Interviewer: What is the starting design, and how does it sit? The target is a bacterial DUF2493 domain-containing protein: MIRCIIAGGRHFDDYTLMKRKLDAIFANQERVEIVSGAAPGADALGERYAQERGWPVKRFPADWDLGKRAGPLRNAQMVAYATHLVAFPGGRGTADCIRQATDAGLTVRVIRGL

The design is a 77-residue minibinder: SLAEKQYAVFDKLFKLMDDAGKDELEFLIQSFKVAAKKGDKAALDKAYEDIFKALKDISGEEAERLKKELKDLAKSQ

Predicted starting complex, target first:
């Protein structure tokens, strides 16, 4: 079963785009587990996408007690668990997740916004 | 090489697909590339299976020729 990280900016709000892309990407998948960093924006919309379909969600919230490294460490946890990444437009945290997933050999798809 | 032949077939198949089909196929090709790089035969077989499912809805002489070419390449070892 695909375990897919949905990543993107904390201000990403285009659920229409996300739904259109994920519906196409997963068109022949009966069930996908969505892996979430539990942040606002793309993470929250990815959770919504799974919830609307009755698909499982695995959450990896950052431990902010770890200071500036909390985000990258959370991304490492997601990458170790997941098999795939679909990334929507975002910033440095999204870029870090993409780099870690690529280095770990996950299947990575980056969605470009306009 | 075998990979070059496979990717040439994928490129031609892209031309026959609408935007949604291209999104699906692109994702599956990335899974194919990851599986091939790892030498993971089970993942490669799964990627092929999913690719052929995605190609189910395209038809015509060129589509069927390309599907057959891809099947032949999948059997080539």

Designer: Its second helix lies across the target's helix and strand residues. Binder Phe27 packs against target Ile25, Phe26, His84, Val86, Thr107 and Arg109. Around it, binder Asp23 forms salt bridges with target Lys21 and Arg109, and binder Glu26 with that same arginine. Binder Glu24 hydrogen-bonds to target Asn28, and binder Ser31 to target His84 and Thr107. All structures and binding outcomes here are computed, not measured.

Interviewer: Would swapping the binder's Glu24 for aspartate, Glu24Asp, hurt its grip?

Designer: Yes, predicted binding weakens, so the start remains the working design. Glu24 reaches target Asn28, whereas the variant has no reliable placement. Aspartate keeps the charge but is one carbon shorter, so reach may matter.

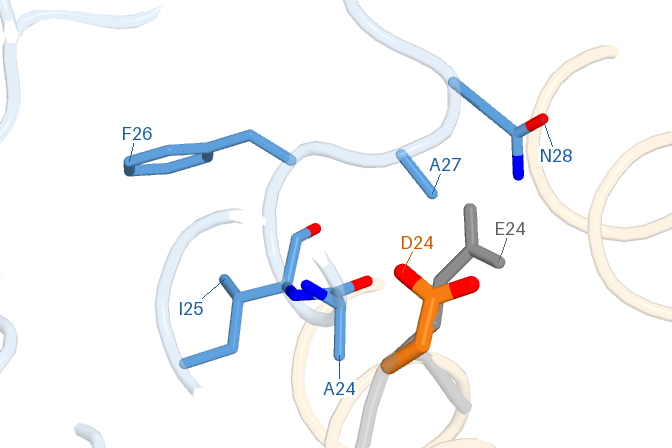
Glu24Asp near target Ile25 and Asn28, with the old side chain gray, the new one orange and target residues blue. The close-ups each come from a single predicted structure, whose polar contacts are dashed; a bond that most other predictions lack is treated as absent in the text.

Interviewer: Any binding penalty from Gln30Asp?

Designer: None; it's a predicted bonus, and we keep it. Gln30 grazes target Thr107 and Val108, and aspartate also brushes target Arg109, whose positive charge may favor it. Binder Lys56 gains a hydrogen bond to target Asn28, while Arg109 loses its backbone hydrogen bond with binder Asp23 and its packing with binder Glu26.

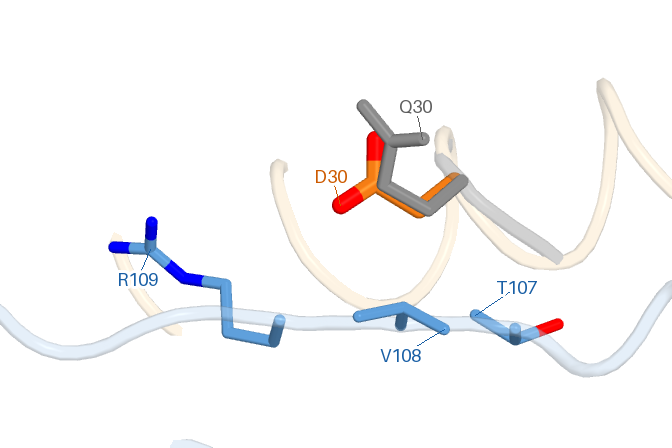
Gln30Asp beside target Thr107, Val108 and Arg109.

Interviewer: Is Glu26Gly a gain or a loss?

Designer: Seemingly a gain in predicted binding, and it joins the working design. Glycine gives up the salt bridge to target Arg109, but binder Asp30 now forms one, and binder Glu24 gains packing against target Ile25. Perhaps removing a competing acid lets the arginine settle on Asp30.

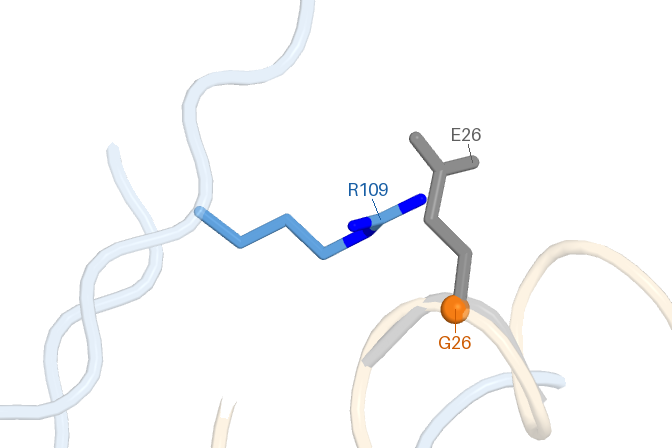
Glu26Gly beside target Arg109.

Interviewer: How does Phe52Met + Asp72Glu affect the bound state?

Designer: It is predicted to be stabilised, so both swaps stay. These positions, in the binder's third and fourth helices, make no lasting target contact before or after. The contacts don't explain the gain, and neither swap can be credited alone.

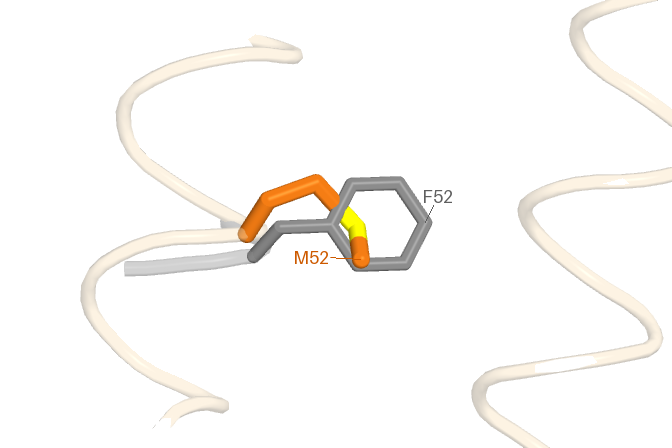
Phe52Met, with no target residue near enough to draw.

Interviewer: With Leu28Gln, does the binder hold on any differently?

Designer: Not really; the predicted hold is about the same, and leucine stays. Leu28 skims target Gln29, and glutamine adds only glancing contact with target Ile2 and Ile25. Binder Glu24 loses its packing on Ile25 and its bond to the backbone of target Asn28, and binder Phe27 comes off Ile2, all without evident cost.

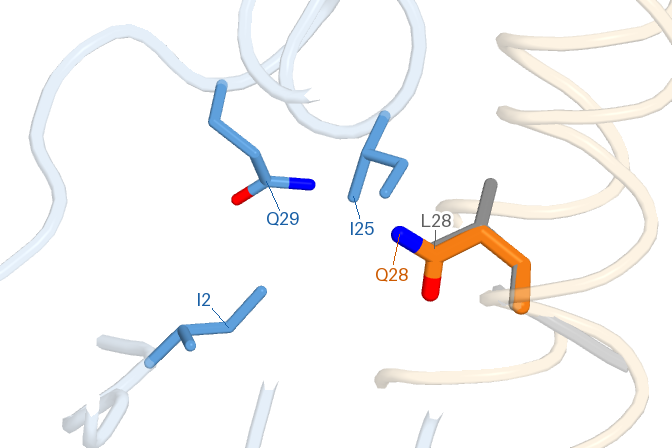
Leu28Gln near target Ile2, Ile25 and Gln29.

Interviewer: Would Leu55Val hurt the grip?

Designer: No, modelled binding holds steady, and the working design is unchanged. Neither side chain at this third-helix position steadily touches the target, which may be why the smaller one is tolerated. Binder Asp23 does lose its packing against target Ala24.

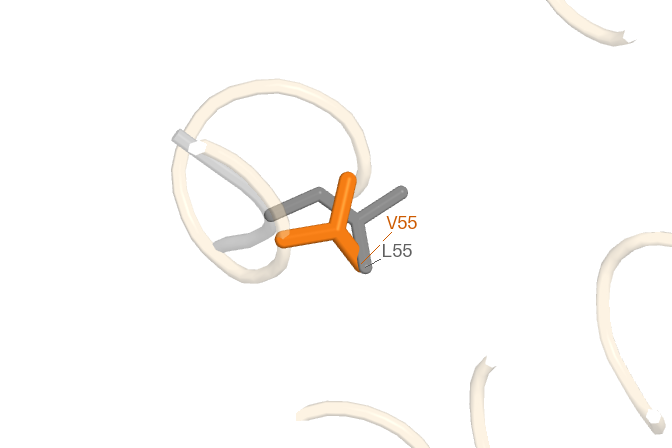
Leu55Val, with no target residue within drawing range.

Interviewer: Any penalty from Ala20Phe + Lys56Trp?

Designer: Yes, a large predicted penalty, so both are dropped. Binder Ala20 lightly touches target Ala24, and binder Lys56 lightly touches target Asn28. With two bulky aromatics there, no dependable pose emerges. Crowding is plausible, but either swap could be responsible.

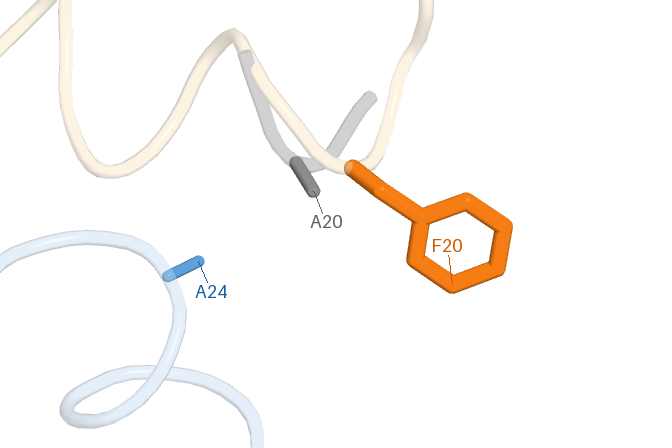
Ala20Phe near target Ala24, with the variant laid onto the earlier design's pose.

Interviewer: Is Ala54His a gain or a loss?

Designer: A heavy predicted loss, and alanine stays. Ala54, in the third helix, just grazes target Asn28, and the histidine variant cannot be placed with confidence. A ring may not fit where a methyl group does, either against the target or within the binder.

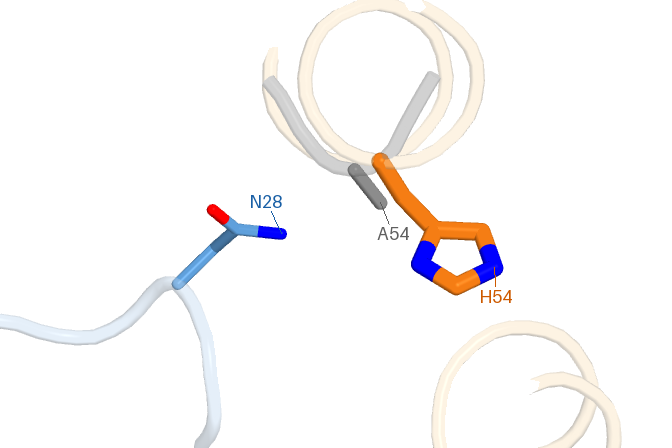
Ala54His beside target Asn28.

Interviewer: What does Glu24Lys + Lys53Glu do to the bound state?

Designer: It is strongly destabilised in the prediction, so neither is kept. Binder Glu24 packs on target Ile25 and hydrogen-bonds to target Asn28, including its backbone. Lysine retains a bond to Asn28 and packs on it and target Ala27, but loses Ile25 and the backbone bond. Binder position 53 only skims Asn28 either way. That makes position 24 the likelier cause, though the two charge reversals aren't separated.

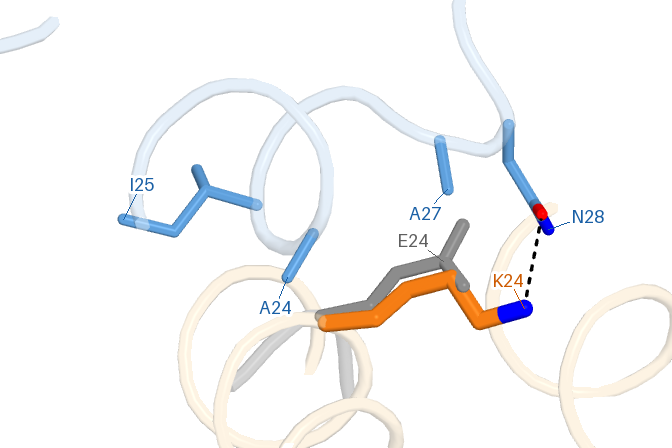
Glu24Lys near target Ile25, Ala27 and Asn28.

Interviewer: With Ser31Leu, does the binder hold on differently?

Designer: Yes, it is predicted to lose much of its hold, so serine remains. Ser31 hydrogen-bonds to target His84, while the leucine variant has no trustworthy pose. Leucine lacks the hydroxyl and adds bulk, which suggests this spot suits something small and polar.

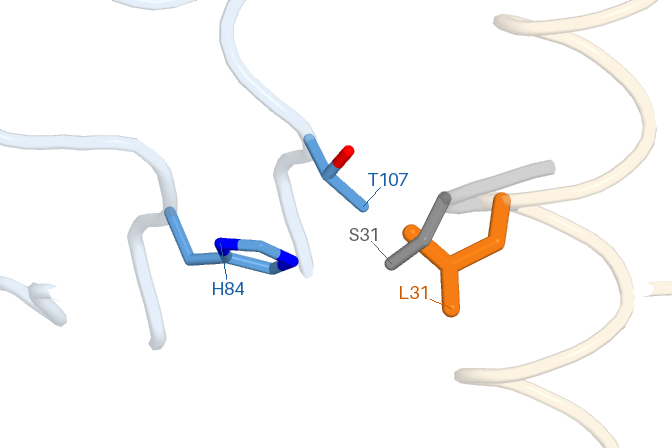
Ser31Leu beside target His84 and Thr107.

Interviewer: Would Glu24Asp + Val34Ala hurt the grip?

Designer: Yes, predicted binding weakens sharply, and we keep neither. Binder Glu24 engages target Ile25 and Asn28, and binder Val34 packs on target Thr107. Shortening both leaves the pose uncertain. Aspartate alone already hurts the starting design, so valine's share is unclear.

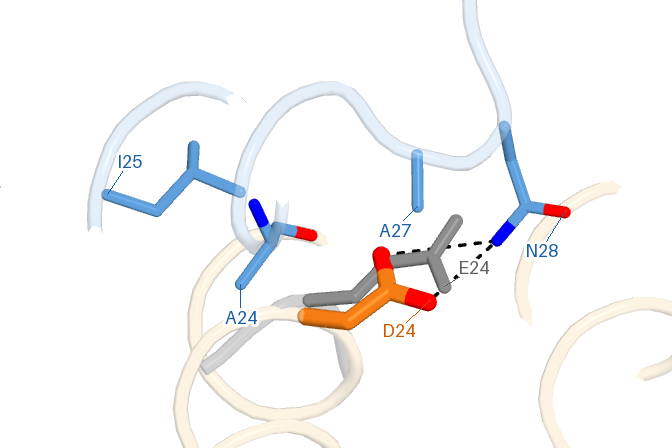
Glu24Asp near target Ala24, Ile25, Ala27 and Asn28.

Interviewer: Any penalty from Glu24Gly?

Designer: Yes, a predicted penalty, so glutamate stays. Glycine merely brushes target Ala24 and Ile25, giving up the packing and the bonds to target Asn28. Taken with aspartate and lysine, this suggests the position needs both glutamate's length and its acidic tip.

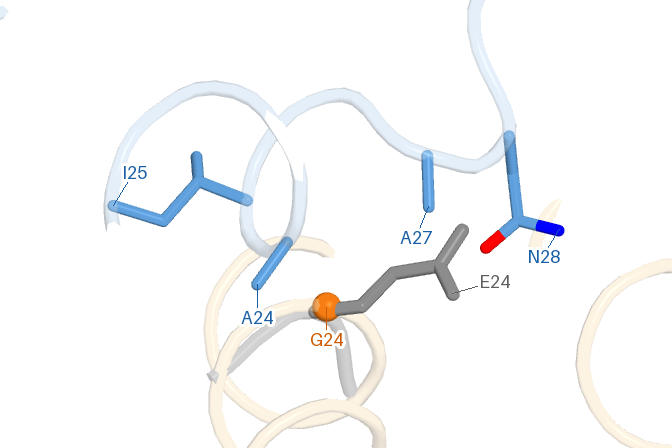
Glu24Gly near target Ala24, Ile25 and Asn28.

Interviewer: Is Phe27Asn + Asp30Ala a gain or a loss?

Designer: A large predicted loss, and both are discarded. Binder Phe27 packs against target Ile2, Ile25, Phe26, His84 and Arg109, and binder Asp30 forms a salt bridge with that arginine. The variant has no convincing pose. Small, polar asparagine probably covers that largely hydrophobic patch poorly, and alanine cannot pair with a charge, but their costs can't be separated.

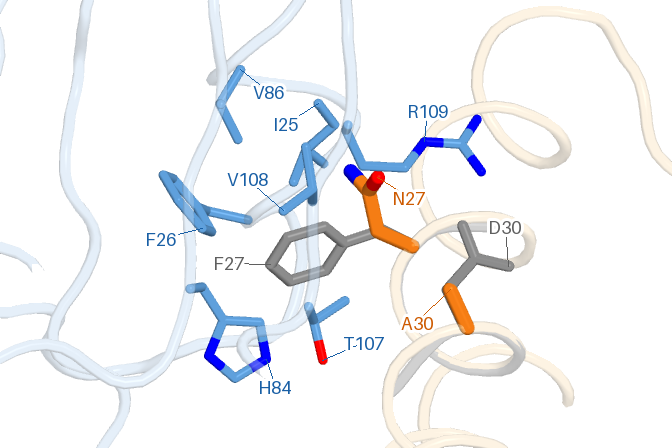
Phe27Asn + Asp30Ala near target Ile25, Phe26, His84 and Arg109, with the variant laid onto the earlier design's pose.

Interviewer: How does Lys38Leu affect the bound state?

Designer: It is predicted to be destabilised, so lysine stays. Lys38 packs on target Gly105 and hydrogen-bonds to its backbone, whereas leucine hardly reaches it. That loop probably favors a long side chain able to donate a hydrogen bond.

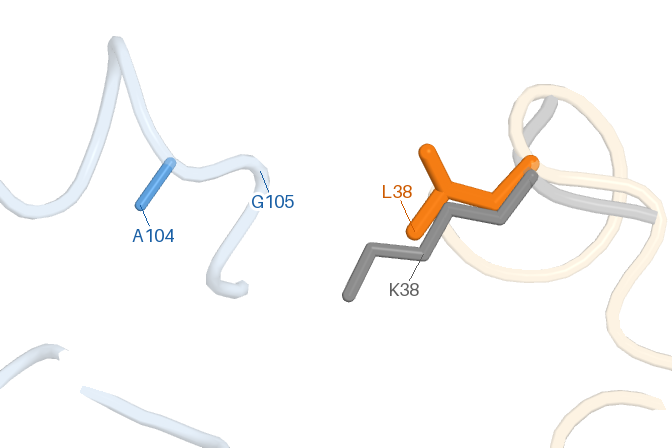
Lys38Leu beside target Ala104 and Gly105.

Interviewer: With Gln6Phe + Leu28Tyr, does the binder hold on differently?

Designer: Yes, it is predicted to hold on better, and both are carried forward. Where Leu28 only skims target Gln29, tyrosine packs on target Ile2 and Gln29 and hydrogen-bonds to Gln29 and the backbone of target Ile25. Binder Ser31 regains its bond to target Thr107. In exchange, binder Asp23 comes off target Ala24, binder Phe27 comes off Ile2, and binder Glu24 loses its bond to the backbone of target Asn28.

Binder position 6, in the first helix, has no steady target contact either way. Tyrosine's ring and hydroxyl, which glutamine lacks, are the likelier explanation, though that swap isn't tested alone.

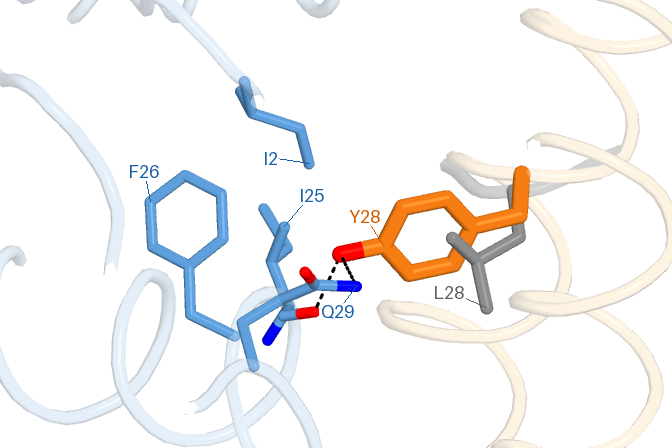
Leu28Tyr near target Ile2, Ile25, Phe26 and Gln29.

Interviewer: Would Ala20Pro hurt the grip?

Designer: No, predicted binding stays about level, and alanine is retained. Both residues barely meet target Ala24. Proline is compact, and near the start of the second helix its rigid backbone may do little harm.

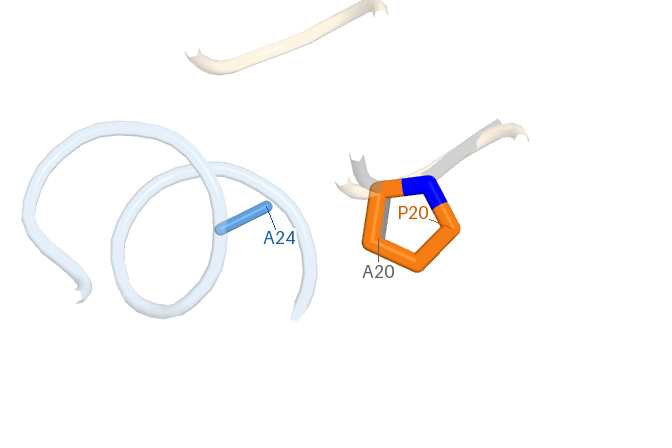
Ala20Pro beside target Ala24.

Interviewer: Which design comes out best overall?

Designer: The one carrying Gln6Phe + Glu26Gly + Leu28Tyr + Gln30Asp + Phe52Met + Asp72Glu, which is predicted to bind far better than the start, with a confidently modelled interface: SLAEKFYAVFDKLFKLMDDAGKDELGFYIDSFKVAAKKGDKAALDKAYEDIMKALKDISGEEAERLKKELKELAKSQ

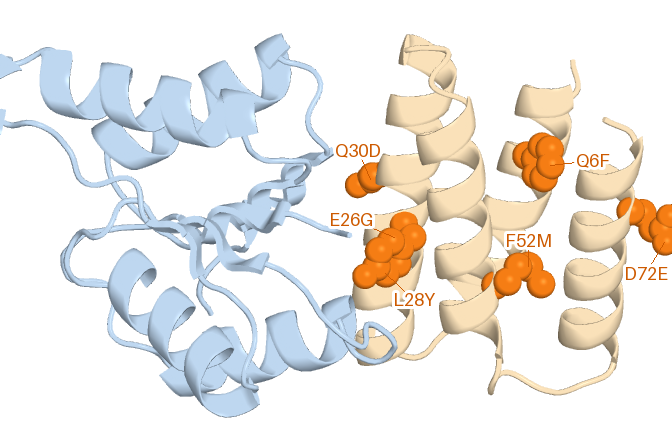
The whole final complex, with the target pale blue, the binder pale orange and side chains that differ from the start as orange spheres.

Interviewer: So what does this target want from a binder?

Designer: The predictions favor a helix with an aromatic at binder position 27, covering target Ile25, His84, Val86 and Arg109, and probably a tyrosine at 28, packing and hydrogen-bonding around target Ile2, Ile25 and Gln29. They favor glutamate at 24 for target Asn28, a small hydroxyl at 31 for target His84 and Thr107, and lysine at 38 for the backbone of target Gly105.

Binder Asp23 pairs with target Lys21, while binder Asp50 and Lys56 hydrogen-bond to target Gln29 and Asn28 respectively. Near target Arg109, aspartate at binder 30 and glycine at 26 are favored, although their salt bridge to it is absent in the final model.

The predictions argue against shortening or reversing the charge of binder Glu24, putting leucine at 31 or 38, or putting histidine at 54. They also disfavor bulky aromatics at 20 and 56 together, and removing Phe27 and Asp30 together.